The starting design was a 73-residue helical minibinder that sat with its first and fourth helices against a helix and neighbouring loops of its target, a thioredoxin-like fold domain-containing protein from unclassified Candidatus Bathyarchaeota. All structures and binding effects here were computed, not measured.

Target sequence: MIKIEYFHNPVCPYCPAAKRLLTKVIEGLNDIKLIDVNTYTEEGITRGTSLNLMAVPAIAINGVVKLTGWPFEAEDLLAYIDEAREK

Starting sequence: GSKKDEAIKKAIAAFYLVFAGNEEVMRLIREAEAQGDAKIMARMLKKIIKTNDLPERIKRVLEREVRKVEAAS

Computed backbone of the complex, before any changes:
């Protein structure tokens, strides 16, 4: 089971596009646990700062930040998912 | 890293997570960071909180981070 944390907030202009791409990339995959981390919550800020995250949208895989800012490429996200499977 | 540098980094990260996409706020933070003075940073962060409309619970979280910068300076 691969844990994907998706960091976003309600005023982030690129976050809807990032979520659409992420959702499309993981569609049909059976080994993904997607966790929505809203940085307009105390918990979301705490989690993001614990990872030294300084931008949204952002994606962490198994607790490691892989992508920050926008745009994301679908190919990069798939490669990071495949990398996580090899471990 | 010192306690002061760590507190500044954490505060900046929290502000970036809240103010993503606000280029004016990002520029102000970078400018204060370039000064390298925790008191200057704390003053700028307080100004940002005061001059931007934030949900109260987020404002309190950011104010807490600023207090940590002040306590470490």
């Amino acid at each position: 089971m691969i844990k994907i944390e998706y960091f976003h907030n309600p005023v982030c202009p690129y976050c809807p596009a990032a979520k659409r791409l992420l959702t499309k990339v993981i569609e049909g995959l059976n080994d993904i646990k997607l966790i929505d981390v809203n940085t307009y919550t105390e918990e979301g800020i705490t989690r993001g700062t614990s990872l030294n995250l300084m931008a949204v949208p952002a994606i962490a895989i198994n607790g490691v930040v892989k992508l920050t800012g926008w745009p994301f490429e679908a190919e990069d996200l798939l490669a990071y998912i495949d990398e996580a499977r090899e471990k | 890293g010192s306690k002061k540098d760590e507190a500044i980094k954490k505060a900046i990260a929290a502000f970036y997570l809240v103010f993503a996409g606000n280029e004016e706020v990002m520029r102000l933070i970078r400018e204060a960071e370039a000064q390298g003075d925790a008191k200057i940073m704390a003053r700028m962060l307080k100004k940002i909180i005061k001059t931007n409309d934030l949900p109260e619970r987020i404002k309190r979280v950011l104010e807490r981070e600023v207090r940590k910068v002040e306590a470490a300076s």

On the binder's first helix, I12 and Y16 lay against target M54, A13 against T49, and V18 against Y40 and I45. Binder L17 nestled among target T39, G48 and L53, while the loop residues A20 and P55 met target V56 and Y40, respectively. From the fourth helix, I58 and V61 covered the target's Y40, T41, E42 and I45, and R64 formed a salt bridge with E42. Each mutant was compared with the best design up to that point, the parent sequence.

There was reason to expect that V61H made binding weaker. Histidine lay against target E42 and I45 just as valine had, so the contacts alone did not explain the loss. A polar ring may simply have been a poorer partner for the isoleucine. Valine stayed.

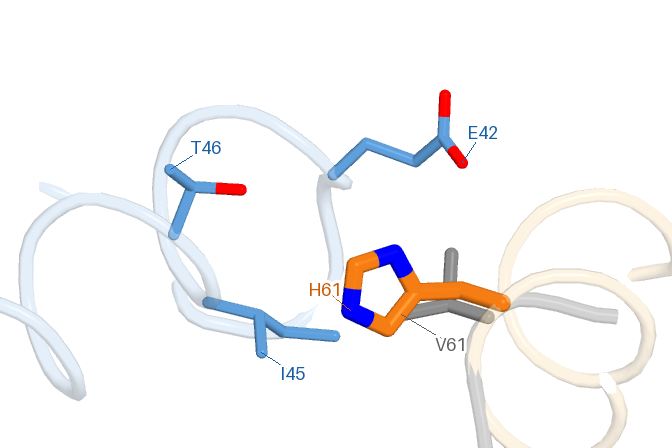
V61H beside target E42, I45 and T46, with the old side chain in gray, the new one in orange and target residues in blue. Dashes in these pictures mark polar contacts in a single prediction; the text goes by what most predictions agree on, which may be fewer bonds.

Next came I12L, which gave a looser predicted binder than the parent sequence. Isoleucine had rested against target M54, whereas leucine only grazed it. The two are the same size, so the position of the branch probably decided how well each met the methionine. The swap was dropped.

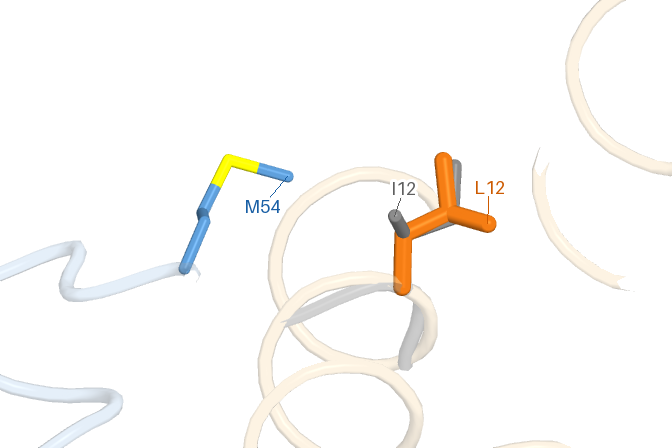
I12L beside target M54.

Predicted binding improved with A13S. Serine kept alanine's contact with target T49, reached M54 and hydrogen-bonded to the backbone of L53, while binder K10 settled against target T49. A hydroxyl can repay the cost of leaving water when it finds a partner, and this one seemed to do so with little added bulk. S13 entered the parent sequence.

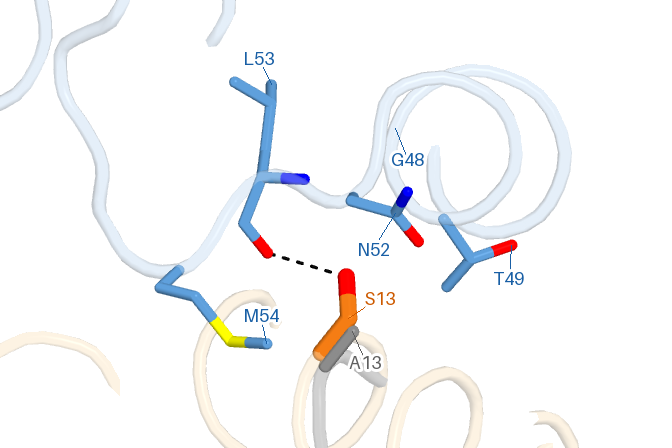
A13S among target T49, N52, L53 and M54.

Modelled in complex with the target, the S13H mutant appeared a much weaker binder. Histidine touched target N52 and M54 but gave up T49 and the bond to the L53 backbone, and binder K10 also came off T49. The ring was probably too large to sit where the hydroxyl had, and serine was retained.

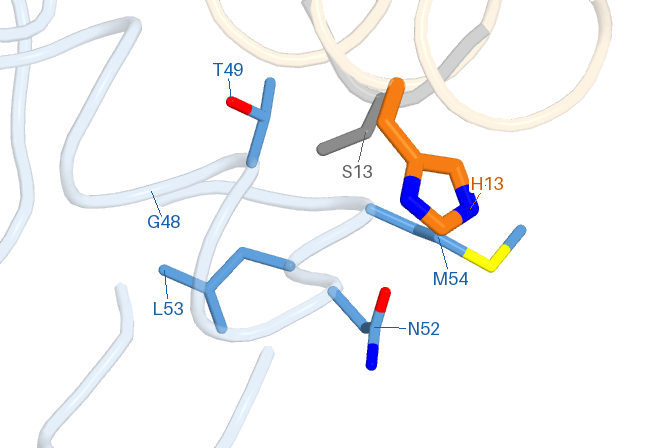
S13H among target T49, N52, L53 and M54.

Y16L was predicted to render the binder more potent. Leucine leaned on target M54 as tyrosine had, and binder K9 now touched that methionine too, although the backbone hydrogen bond from binder V18 to target Y40 disappeared. A compact aliphatic group may have fitted the flexible methionine better than a phenol ring did. The parent sequence became A13S/Y16L.

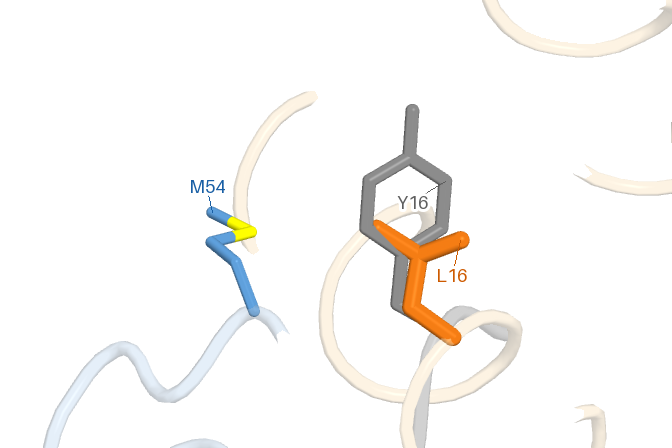
Y16L next to target M54.

Against that parent sequence, the I58K mutant lost heavily on computed affinity. Isoleucine had covered target Y40, T41 and I45, but with lysine the binder could not be placed reliably, leaving no new contacts to read. Putting a charge against this largely nonpolar patch was a likely cause, and the swap was discarded.

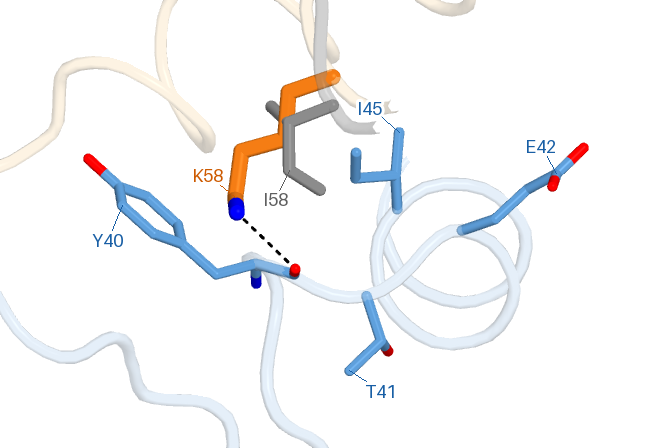
I58K with target Y40, T41, E42 and I45.

V18L, too, could be expected to weaken binding greatly. Valine had fitted against target Y40 and I45, and the leucine mutant yielded no trustworthy complex. Since both side chains are hydrophobic, the result suggested too little room for a longer one. Valine was kept.

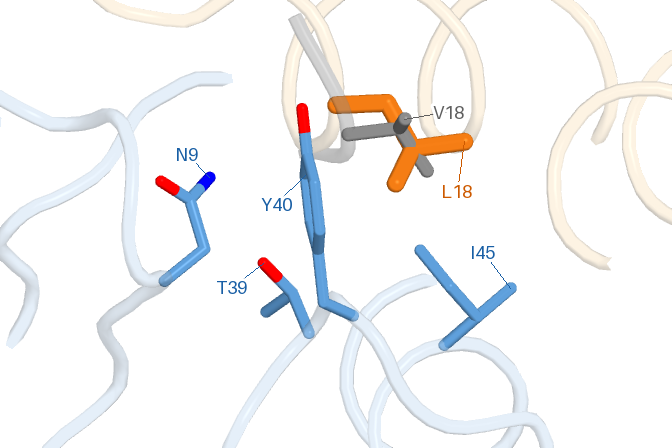
V18L with target N9, T39, Y40 and I45.

When the reversion S13A was evaluated, the predicted binding was far looser than that of the parent sequence. Alanine still touched target T49 and M54 but could not bond to the L53 backbone, and binder K10 lost both its contact with target T49 and its hydrogen bond to N52. This pointed to the hydroxyl as the useful part of serine, perhaps also because it steadied the helix around K10. Serine remained.

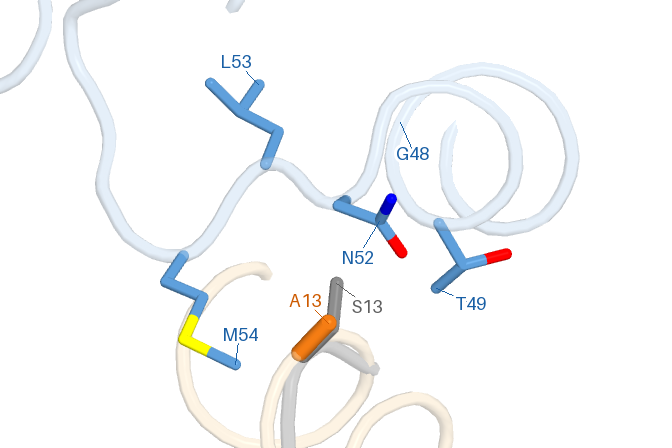
S13A among target T49, N52, L53 and M54.

Computed binding worsened sharply with L17F. Leucine had tucked against target T39, G48 and L53 while making backbone hydrogen bonds to N9 and T39. The mutant had no dependable placement, but a rigid aromatic ring plausibly overfilled this niche and pushed the hydrogen-bonding partners apart. The swap was not carried forward.

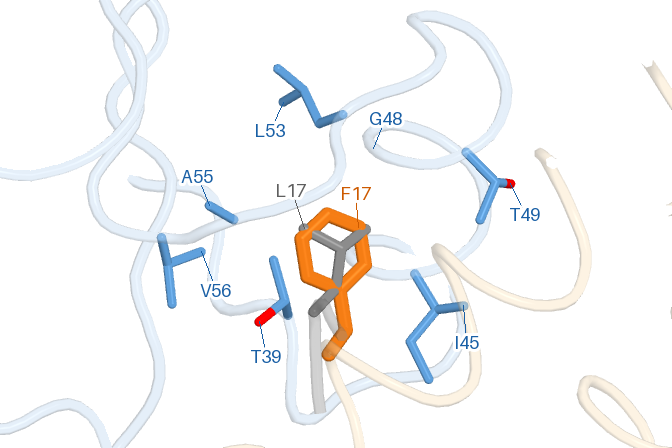
L17F surrounded by target T39, I45, G48, L53 and V56.

The P55M mutant also looked a far weaker binder in the model. Proline, in the loop before the fourth helix, had rested on target Y40, and with methionine the arrangement of the complex became uncertain. Proline both stacks well on aromatic rings and restrains the backbone, so either role could have mattered. It stayed in place.

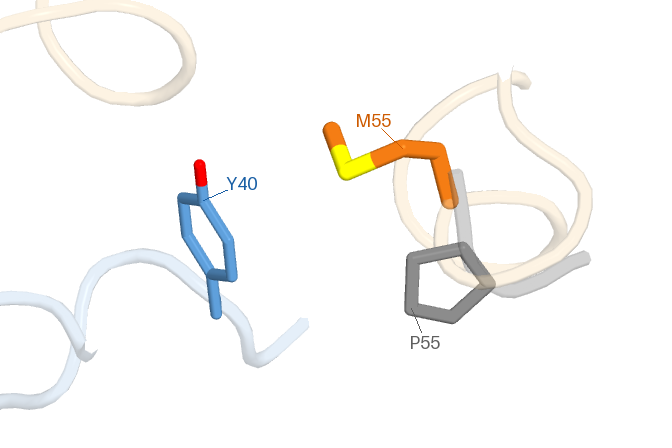
P55M beside target Y40.

By prediction, E65Y made the binder more potent than the parent sequence. Glutamate had made no lasting contact with the target, whereas tyrosine lay across target I45 and T49 and hydrogen-bonded to T49. A nonpolar ring tipped with a hydroxyl seemed well matched to an isoleucine beside a threonine. The parent sequence became A13S/Y16L/E65Y.

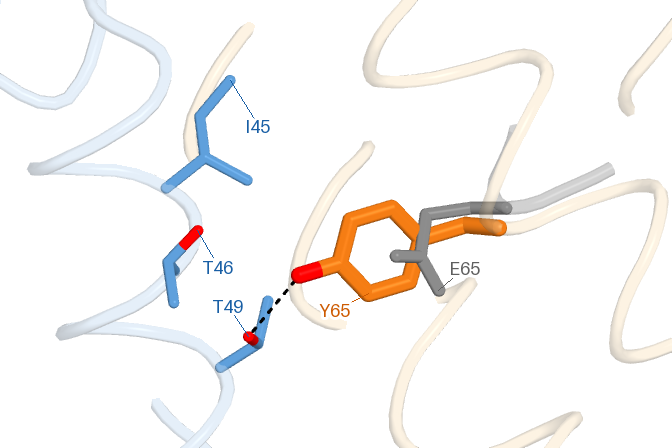
E65Y with target I45, T46 and T49.

Against the new parent sequence, the I58L mutant roughly tied on predicted affinity. Leucine held target Y40 but let go of T41 and I45. Elsewhere, binder A20 picked up target V56 and binder P55 slipped off Y40. Set beside the lysine result, this suggested that nonpolar character mattered more here than exact shape. With no clear gain, isoleucine was kept.

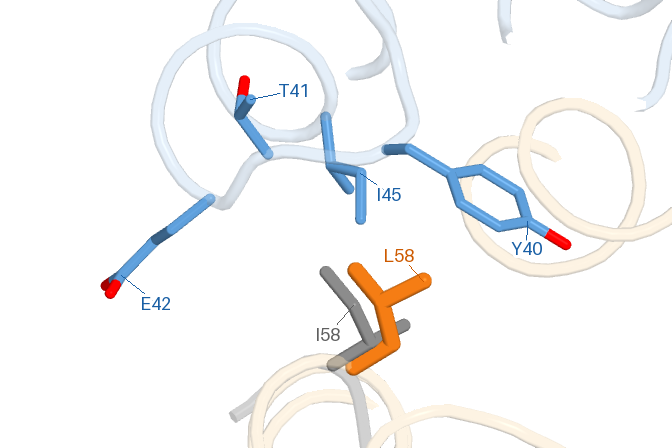
I58L with target Y40, T41, E42 and I45.

There were grounds to expect weaker binding from S13L. Leucine touched target T49, N52 and M54 but lacked serine's bond to the L53 backbone. The hydrogen bond to target N52 passed from binder K10 to K9, and binder V18 regained its backbone bond to Y40, while binder I58 and Y65 no longer packed against target I45 and T49, respectively. Extra hydrophobic surface apparently could not replace the hydroxyl, and serine stayed.

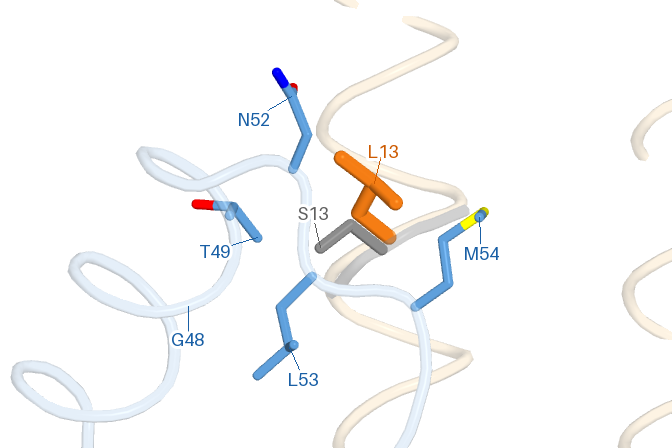
S13L among target T49, N52, L53 and M54.

With K59R under evaluation, the modelled binder came out about as tight as the parent sequence. Neither lysine nor arginine engaged the target steadily, and the charge was unchanged. A backbone hydrogen bond appeared between binder V18 and target N9 without evident benefit, and the swap was not adopted.

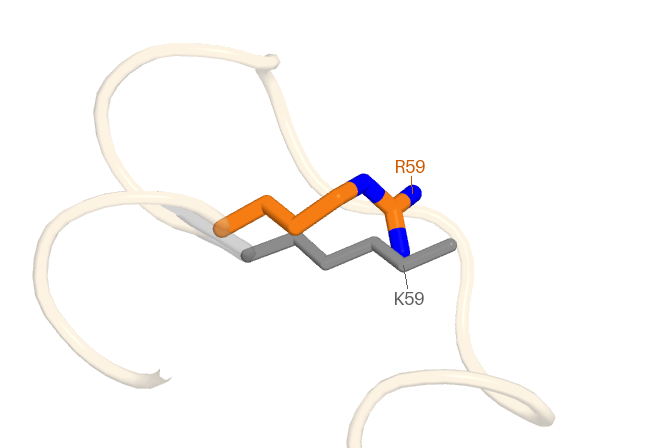
K59R, with no target residue near enough to be drawn.

Predicted binding held with K46R. This position on the binder's third helix made no persistent target contact with either side chain, so exchanging one positive residue for another presumably left the interface alone. The parent sequence was unchanged.

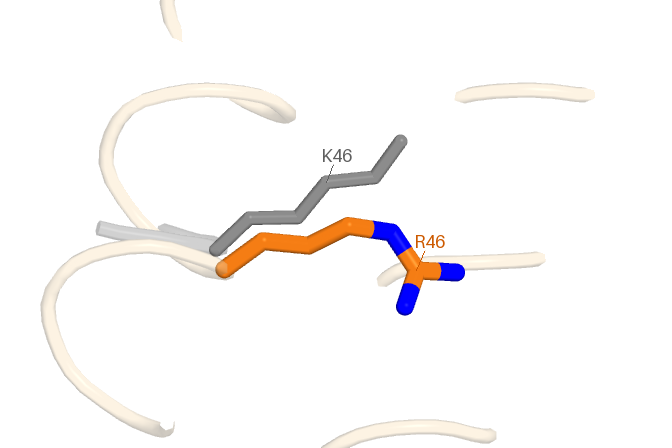
K46R, with no target residue close enough to appear.

Modelled with the target, the A14F mutant seemed a much weaker binder. Alanine had only brushed target I45 and T49, yet phenylalanine left no credible bound arrangement and was rejected. A light contact need not mean spare room: the ring probably collided with the target helix.

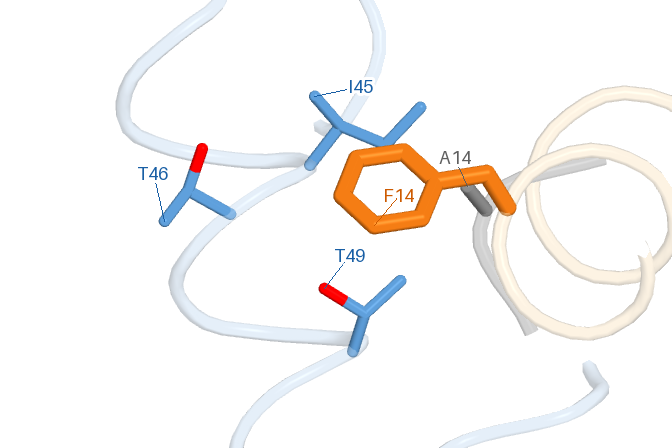
A14F facing target I45, T46 and T49.

The best design overall was A13S/Y16L/E65Y, which was predicted to bind far better than the starting design, through a confidently modelled interface.

Final sequence: GSKKDEAIKKAISAFLLVFAGNEEVMRLIREAEAQGDAKIMARMLKKIIKTNDLPERIKRVLERYVRKVEAAS

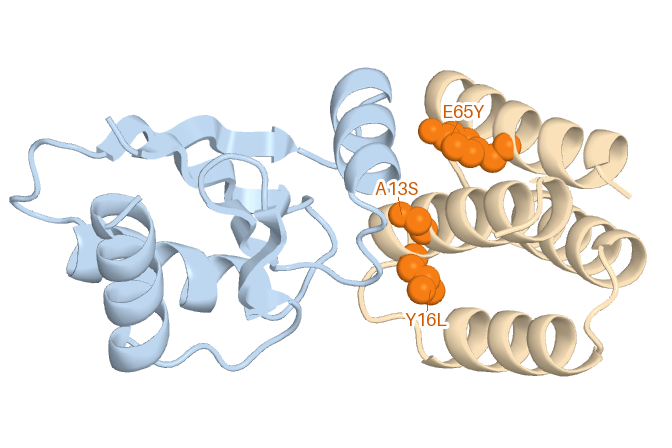
The whole final complex, with the target in pale blue, the binder in pale orange and the A13S/Y16L/E65Y side chains as orange spheres.

The predictions favored a closely fitted nonpolar core, with binder L17 against target T39, G48 and L53, and binder V18, P55, I58 and V61 spread over the patch around target Y40 and I45. Position 58 accepted either isoleucine or leucine. Beside target M54, the preference was for isoleucine at binder position 12 and leucine at 16. Hydroxyls were favored where they found partners, with serine at 13 reaching the target's L53 backbone and tyrosine at 65 reaching T49. Binder K10, bonded to target T49 and N52, and binder R64, paired with target E42, added polar contacts, though neither was itself swapped.

The predictions argued against extra bulk at binder positions 13, 14, 17 and 18, and against losing the hydroxyl at 13. They also disfavored methionine in place of the proline at 55, lysine at 58 and histidine at 61, while conservative swaps away from the interface offered no clear advantage.